The target was a CdiI immunity protein domain-containing protein from Alphaproteobacteria.

Target sequence: MRASPEFLKFGRWFMQDISGGAPTLDEMYDFVLNLFRGEERVRLRQFIDRALREASDETLKGLWKETDADIYFPTAQDLRAFLTGARDRL

Starting antibody Fv, numbered sequentially along each chain: VH: EVQLVESGGGLVQPGGSLRLSCVASGLSIDGKTFSWVRQAPGKGLEWVSAISTIGDKTYYSDSVKGRFTISRDSSMNTLYLQMDSLRVEDTAVYFCARIVFSLDFFGIRFKPFFDYWGQGTLVTVSS VL: QSVVTQPPSVSAAPGQKVTISCSGGSFGDDDFYVSWYQQLPGTAPKLLIYDSSQRYSGIPDRFSGSKSGTSATLDITGLQTGDEADYYCGTSDKSTSADVFGGGTKLTVL

Predicted complex (target, then binder):
């Protein structure tokens, strides 16, 4: 399974600052997910939903690594919970 | 492929100045956080400075505060370390490194570490 | 002196196991998390482990990390001559946003 263009864009836009003055997780979701409209939003939701159903933990970590995001997850469970939160808001 | 390439090192006398550059390729520096980390000959790693995602906040170790200035230029995809009032103890290889974060989702906690490192540039401060 | 302490050196024979410790005695138990870096002679540091126990992409499973309270360890099994390097633990002081490294541990494979 390869990351879709929408998934790459999704991961790219998550930003965290070193100061610890980050927005809440809900605010991060709102900021990033509002960049996706129409068919792009549908394709993102469909990809995340398929990845959560079909990808192994190792495959899912690989998909997230493909985004080159500056956010890492200590466990696959954290990553799955994070992606579930995004999907449910789409 | 992501690369970070440092340059600008050299020999300088105590009290002198140098500006180091770190050019990124395969990665935009916009929206990313970075550090300078140094290593004196035969010694360990020492964190020097960090710069926030848009450059609005800068951080310095006590050993360099007031003498060094970290900055970024998005148009050149480059980080800088301006080093003034150099001392012999500033002699080191200087690395730039990208700061990234582990998100403890259930604890809502971000834990920083370094994933990409440059090869380093040598600064020698000697009379 | 570093607020994070490592032994200056460790050694073992090829094929054996070695453990490198990292102590953050001044941190609270819940505030102490480490990353581990390998530095081969003449090269830049390379990330091995983040968040105390998570292997970075491409790192073989013979490298593993763990944490208990303010003590963390890097375990290397099946030692190879190519593992001979300096190893650093790093952590962050949340109050200052400063990163801190241990003094490093030189691994010799005999």
């Amino acid at each position: 399974m390869r990351a879709s263009p929408e998934f790459l864009k999704f991961g790219r836009w998550f930003m965290q600052d070193i100061s610890g003055g980050a927005p809440t997780l809900d605010e991060m979701y709102d900021f990033v997910l509002n960049l996706f409209r129409g068919e792009e939003r549908v394709r993102l939701r469909q990809f995340i939903d398929r990845a959560l159903r079909e990808a192994s933990d190792e495959t899912l970590k690989g998909l997230w690594k493909e985004t080159d995001a500056d956010i890492y997850f200590p466990t696959a469970q954290d990553l799955r919970a994070f992606l579930t939160g995004a999907r449910d808001r789409l | 492929e992501v690369q970070l390439v440092e340059s600008g090192g050299g020999l300088v006398q105590p009290g002198g100045s140098l500006r180091l550059s770190c050019v990124a390729s395969g990665l935009s520096i916009d929206g990313k956080t970075f550090s300078w980390v140094r290593q004196a000959p035969g010694k360990g790693l020492e964190w020097v400075s960090a710069i926030s995602t848009i450059g609005d906040k800068t951080y310095y170790s006590d050993s360099v505060k007031g003498r060094f200035t970290i900055s970024r230029d998005s148009s050149m995809n480059t980080l800088y370390l301006q080093m003034d009032s150099l001392r012999v103890e500033d002699t080191a290889v200087y690395f730039c490194a990208r700061i990234v974060f582990s998100l403890d989702f259930f604890g809502i906690r971000f834990k920083p570490f370094f994933d990409y490192w440059g090869q380093g540039t040598l600064v020698t401060v000697s009379s | 002196q570093s607020v994070v302490t490592q032994p200056p050196s460790v050694s073992a024979a090829p094929g054996q196991k070695v453990t490198i410790s990292c102590s953050g005695g001044s941190f609270g138990d819940d505030d102490f998390y480490v990353s581990w870096y390998q530095q081969l002679p003449g090269t830049a540091p390379k990330l091995l482990i983040y968040d105390s126990s998570q292997r970075y992409s491409g790192i073989p499973d013979r490298f593993s990390g763990s944490k208990s309270g303010t003590s963390a360890t890097l375990d290397i099994t099946g030692l190879q001559t190519g593992d001979e390097a300096d190893y650093y633990c790093g952590t962050s002081d949340k109050s200052t946003s400063a990163d801190v490294f241990g003094g490093g541990t030189k691994l010799t494979v005999l």

All structures and outcomes here come from computed predictions, not from measurements.

The first design changed heavy-chain aspartate 104 to glutamine and light-chain tyrosine 50 to valine. Asp104 lay near the like-charged target Asp78, and Tyr50 packed against target Tyr72. In predicted binding, the advantage went to the parent sequence. No reliable pose emerged, but losing the aromatic contact may have outweighed any relief of repulsion.

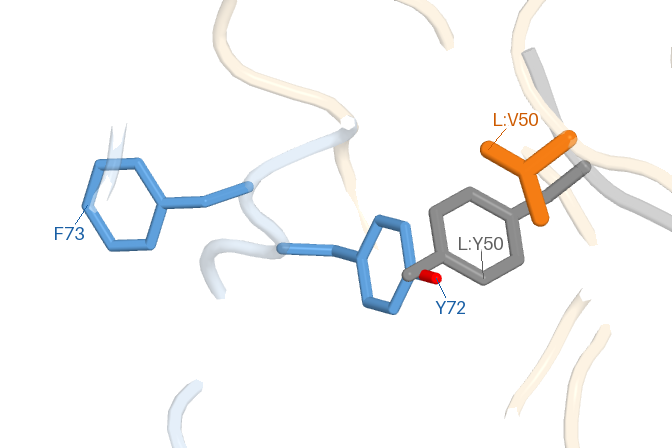
Light-chain tyrosine 50 to valine near target Tyr72 and Phe73, with the old side chain gray, the new orange and target residues blue. Here and below, any dashes link polar atoms that lie close in one sampled model; the text goes by what most predictions agree on, which may be fewer bonds.

Next came heavy-chain phenylalanine 106 to tyrosine and phenylalanine 110 to asparagine, both in CDR-H3. Phe106 rested on target Gln77, Asp78 and Ala81, and Phe110 on target Gln16, Met28 and Ile71. Judged against the parent sequence, the modelled hold was looser. The pose was uncertain, though small, polar asparagine seemed a poor cover for methionine and isoleucine.

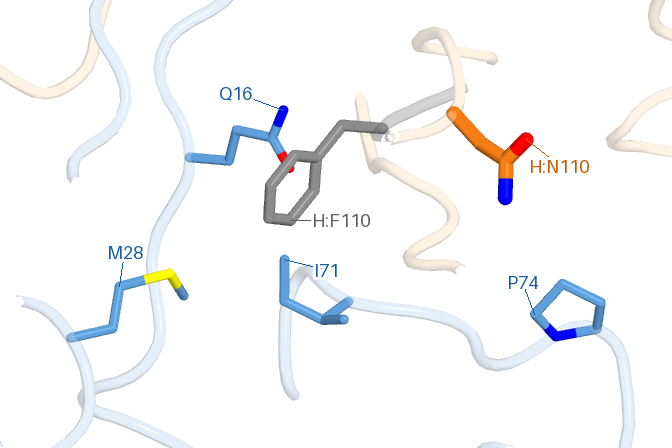
Heavy-chain phenylalanine 110 to asparagine near target Gln16, Met28 and Ile71.

Heavy-chain valine 100 to tyrosine was paired with leucine 103 to isoleucine. Val100 touched target Asp70 and Tyr72, while Leu103 packed on target Ile71 and Phe73 and hydrogen-bonded with Tyr72, backbone to backbone. Following these mutations, the complex showed impaired predicted binding. Without a dependable pose, crowding at 100 and awkward branching at 103 were only possibilities.

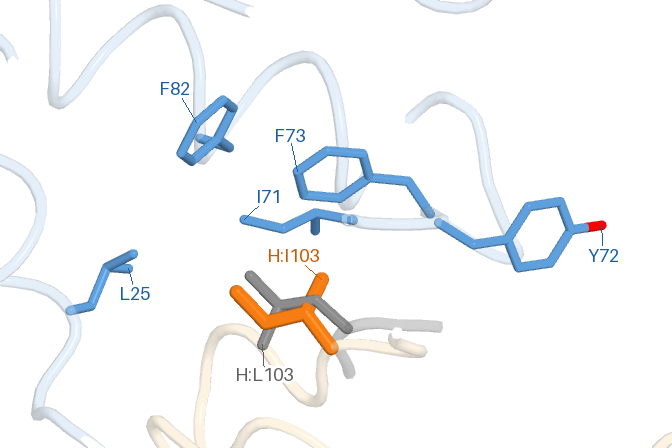
Heavy-chain leucine 103 to isoleucine near target Ile71, Tyr72 and Phe73.

Another design combined heavy-chain leucine 27 to methionine, at a CDR-H1 position without steady contact, with light-chain tyrosine 50 to asparagine, beside target Tyr72. Per the model, this probably impaired recognition. The antibody could not be placed reliably. Both designs lacking Tyr50 had lost ground, suggesting that its ring mattered, although neither changed it alone.

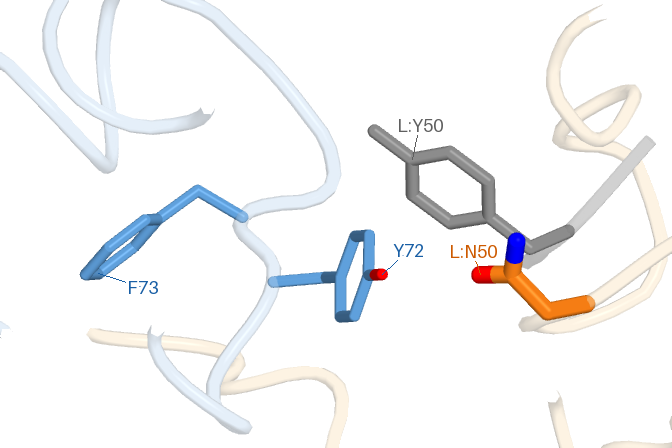
Light-chain tyrosine 50 to asparagine near target Tyr72 and Phe73.

In CDR-H1, heavy-chain aspartate 30 to glutamate accompanied lysine 32 to arginine. Asp30 made no lasting contact, and Lys32 only grazed target Arg12, Asp68 and Asp70. With these mutations, the antibody was expected to bind more tightly, and this design became the parent sequence. Glu30 packed on target Trp13, and its backbone hydrogen-bonded to target Arg12. Arg32 lay against Arg12 despite their like charges and bonded to the target Asp68 backbone. Heavy-chain Ser28 also bonded to Arg12. The longer side chains probably helped the loop reach the target.

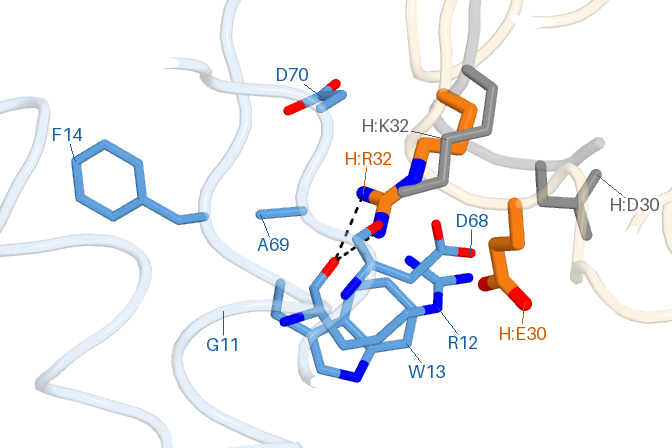
Heavy-chain aspartate 30 to glutamate and lysine 32 to arginine near target Arg12, Trp13 and Asp68.

Heavy-chain serine 28 to threonine altered that new partner of target Arg12, while leucine 103 to valine shortened the side chain on target Ile71 and Phe73. The predicted advantage lay with the parent sequence by a wide margin. No trustworthy pose resulted. Valine, like isoleucine, branches next to the backbone and may have fitted position 103 poorly.

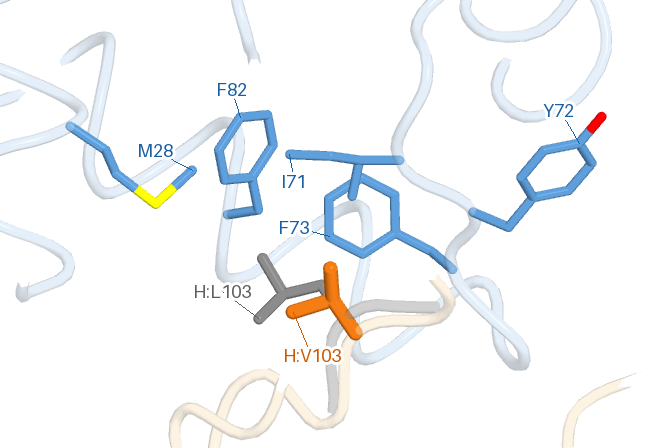
Heavy-chain leucine 103 to valine near target Ile71, Tyr72 and Phe73.

Heavy-chain isoleucine 51 to glycine, in CDR-H2, came with phenylalanine 113 to leucine. Ile51 brushed target Ile18, and Phe113 packed on target Tyr72. The computed grip was looser than that of the parent sequence. Leu113 still reached Tyr72, and heavy-chain Arg32 gained salt bridges to target Asp68 and Asp70, but Gly51 had no steady contact and heavy-chain Glu30 left target Trp13. A more flexible CDR-H2 or the missing ring may have been responsible.

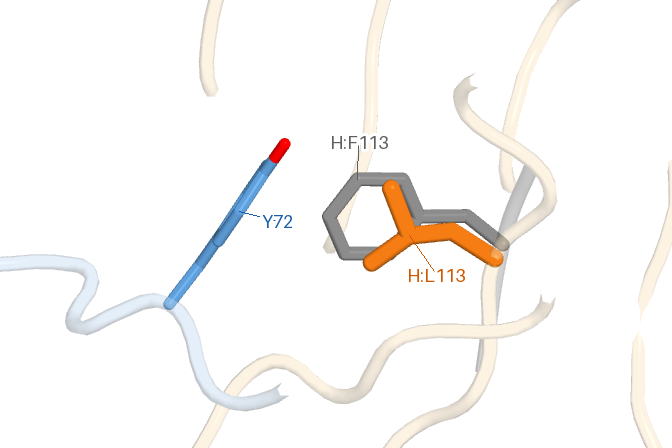
Heavy-chain phenylalanine 113 to leucine beside target Tyr72.

The next design carried heavy-chain serine 102 to threonine and leucine 103 to tyrosine. Ser102 skimmed target Tyr72 and Pro74, and Leu103 sat on target Ile71 and Phe73. Predicted binding was severely impaired, and the pose was unresolved. Burying a hydroxyl among nonpolar residues could have been costly, as could threonine's extra methyl.

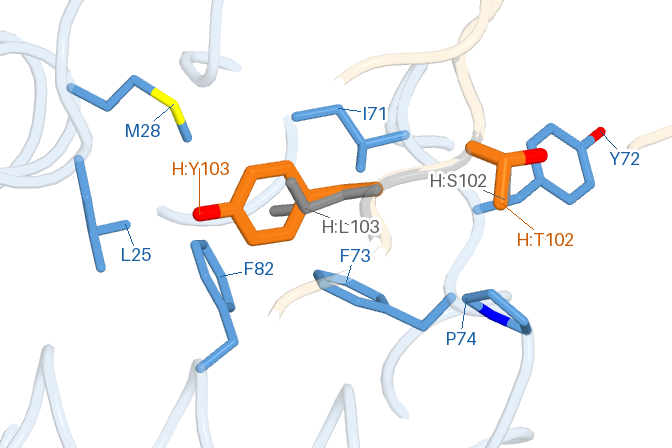
Heavy-chain serine 102 to threonine and leucine 103 to tyrosine near target Ile71, Phe73 and Pro74.

Heavy-chain isoleucine 51 to valine, near target Ile18, was tested with phenylalanine 106 to tyrosine, over target Gln77, Asp78 and Ala81. The model indicated that recognition probably suffered. Val51 made no steady contact, and Tyr106 only grazed the helix that phenylalanine had covered. The hydroxyl may have disturbed that fit, although trimming Ile51 was also a recurring suspect.

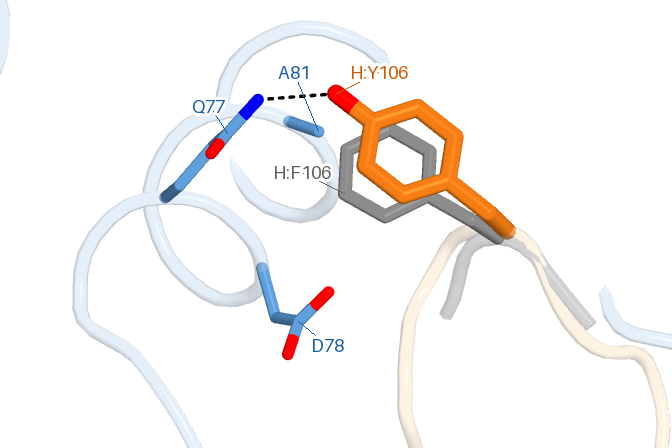
Heavy-chain phenylalanine 106 to tyrosine near target Gln77, Asp78 and Ala81.

Heavy-chain phenylalanine 101 to tyrosine was then combined with leucine 103 to phenylalanine. Phe101 packed on target Gln16, Ile18 and Ile71 and paired its backbone with target Asp70 and Tyr72; Leu103 touched target Ile71 and Phe73. The antibody was expected to bind far more tightly, and this design became the parent sequence. Tyr101 lost Ile18, but the backbone pairing held, and Phe103 additionally reached target Leu25 and Phe82. A large ring without a hydroxyl plausibly filled this hydrophobic pocket better than leucine, isoleucine, valine or tyrosine, though Tyr101 may have shared the credit.

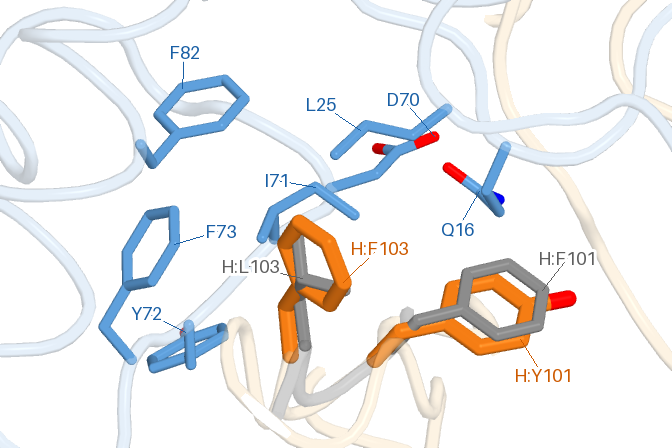
Heavy-chain phenylalanine 101 to tyrosine and leucine 103 to phenylalanine near target Gln16, Leu25, Ile71 and Phe82.

Back in CDR-H1, heavy-chain glutamate 30 to leucine joined glycine 31 to serine. Glu30 engaged target Arg12 and Trp13, and Gly31 lay lightly against both, along with target Met15 and Asp70. Predicted binding strongly favored the parent sequence. Leu30 had no steady contact, Ser31 only brushed Met15, and heavy-chain Arg32 stopped packing on Arg12. The loop may have needed glutamate's charge or glycine's flexibility to sit closely.

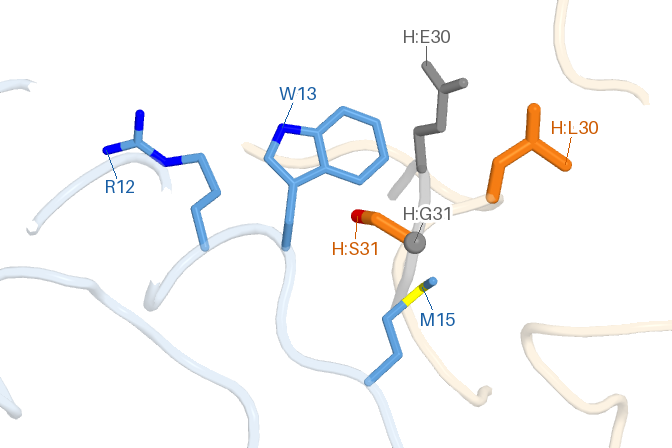
Heavy-chain glutamate 30 to leucine and glycine 31 to serine near target Arg12, Trp13 and Met15.

Heavy-chain phenylalanine 103 to leucine, a reversion, came with phenylalanine 105 to valine. Both rings touched target Leu25 and Phe82, and Phe105 also covered target Asp78 and Ala81. Against the parent sequence, the modelled hold was much looser. Leu103 lost Leu25 and Phe82, while Val105 picked up target Phe73 but also lost Leu25. The backbone hydrogen bonds at both positions survived, pointing to an underfilled pocket.

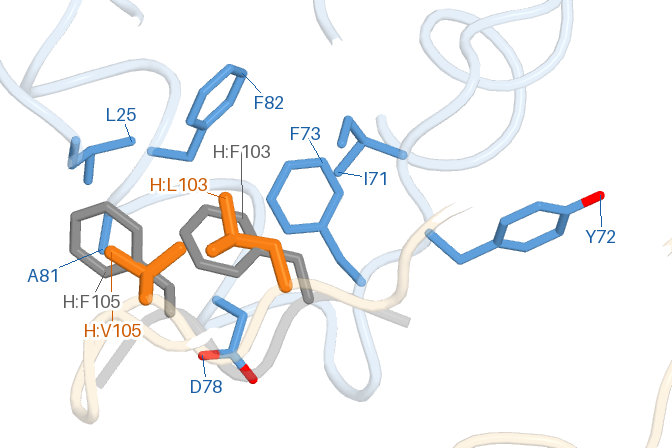
Heavy-chain phenylalanine 103 to leucine and phenylalanine 105 to valine near target Leu25, Phe73 and Phe82.

Heavy-chain threonine 33 to alanine was paired with light-chain lysine 94 to threonine, in CDR-L3. Thr33 grazed target Gln16, Asp17 and Asp70, and Lys94 had no stable contact. The complex showed essentially unchanged predicted binding, and the parent sequence was kept. Neither new residue engaged the target, so both positions appeared peripheral.

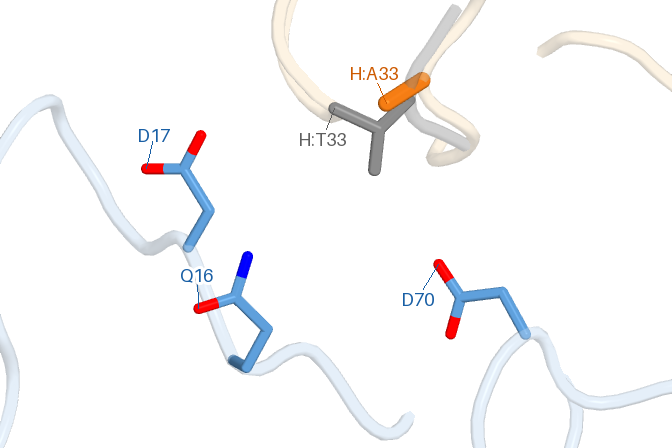
Heavy-chain threonine 33 to alanine near target Gln16, Asp17 and Asp70.

Heavy-chain valine 100 to glycine accompanied phenylalanine 105 to tyrosine. Val100 packed on target Asp70 and Tyr72, and Phe105 on target Leu25, Asp78, Ala81 and Phe82. Per the model, recognition probably improved, making this design the parent sequence. Tyr105 kept its predecessor's contacts. Gly100 made only slight contact, but heavy-chain Arg98 now packed on target Asp70 and heavy-chain Asp115 on target Tyr72. Removing bulk may have let these neighbors settle closer, consistent with the earlier setback involving tyrosine at 100, though neither mutation was tested alone.

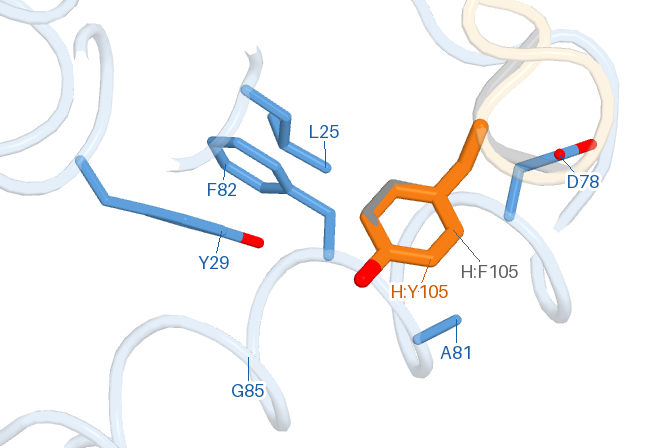
Heavy-chain phenylalanine 105 to tyrosine near target Leu25, Asp78, Ala81 and Phe82.

Heavy-chain glycine 55 to arginine and light-chain lysine 94 to aspartate changed positions without steady target contact. With them, the antibody was expected to bind less tightly. Arg55 reached target Ser19, and Asp94 stayed unengaged. However, heavy-chain Thr53 lost its packing on target Met15 and Asp17, and heavy-chain Ile54 moved from Ser19 to Met15. Replacing glycine may have reshaped CDR-H2 unfavorably.

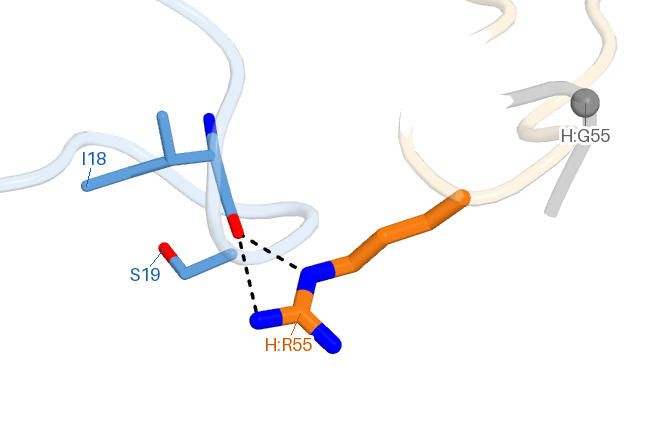
Heavy-chain glycine 55 to arginine near target Ile18 and Ser19, with the old antibody overlaid on the new pose.

The best design overall carried heavy-chain Glu30, Arg32, Gly100, Tyr101, Phe103 and Tyr105, with the light chain unchanged. It had a confidently modelled interface and was predicted to bind far better than the starting antibody.

Final sequence: VH: EVQLVESGGGLVQPGGSLRLSCVASGLSIEGRTFSWVRQAPGKGLEWVSAISTIGDKTYYSDSVKGRFTISRDSSMNTLYLQMDSLRVEDTAVYFCARIGYSFDYFGIRFKPFFDYWGQGTLVTVSS VL: QSVVTQPPSVSAAPGQKVTISCSGGSFGDDDFYVSWYQQLPGTAPKLLIYDSSQRYSGIPDRFSGSKSGTSATLDITGLQTGDEADYYCGTSDKSTSADVFGGGTKLTVL

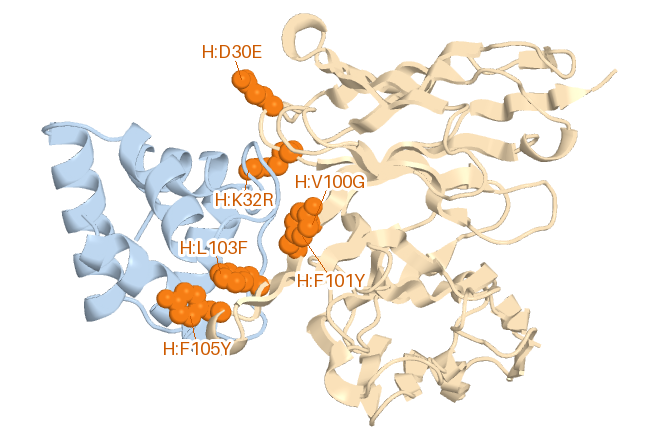
The final complex, with the target pale blue, the antibody pale orange and side chains that differ from the start as orange spheres.

The predictions favored a CDR-H3 that paired its backbone with target Asp70 and Tyr72 and covered the hydrophobic surface around target Leu25, Met28, Ile71, Phe73 and Phe82 with aromatic rings. On the heavy chain, that meant phenylalanine at 103, 106 and 110, tyrosine at 101 and 105, and little bulk at 100. Target Tyr72 appeared to prefer aromatic neighbors at heavy-chain 113 and light-chain 50, while long, charged residues at heavy-chain 30 and 32 suited the patch around target Arg12, Trp13 and Asp70. Features to avoid were smaller replacements for the interface rings, isoleucine or valine at heavy-chain 103, tyrosine at 103 or 106, a trimmed Ile51, and the loss of Gly31 or Gly55. Because mutations were tested in pairs, each single-position preference remained an inference.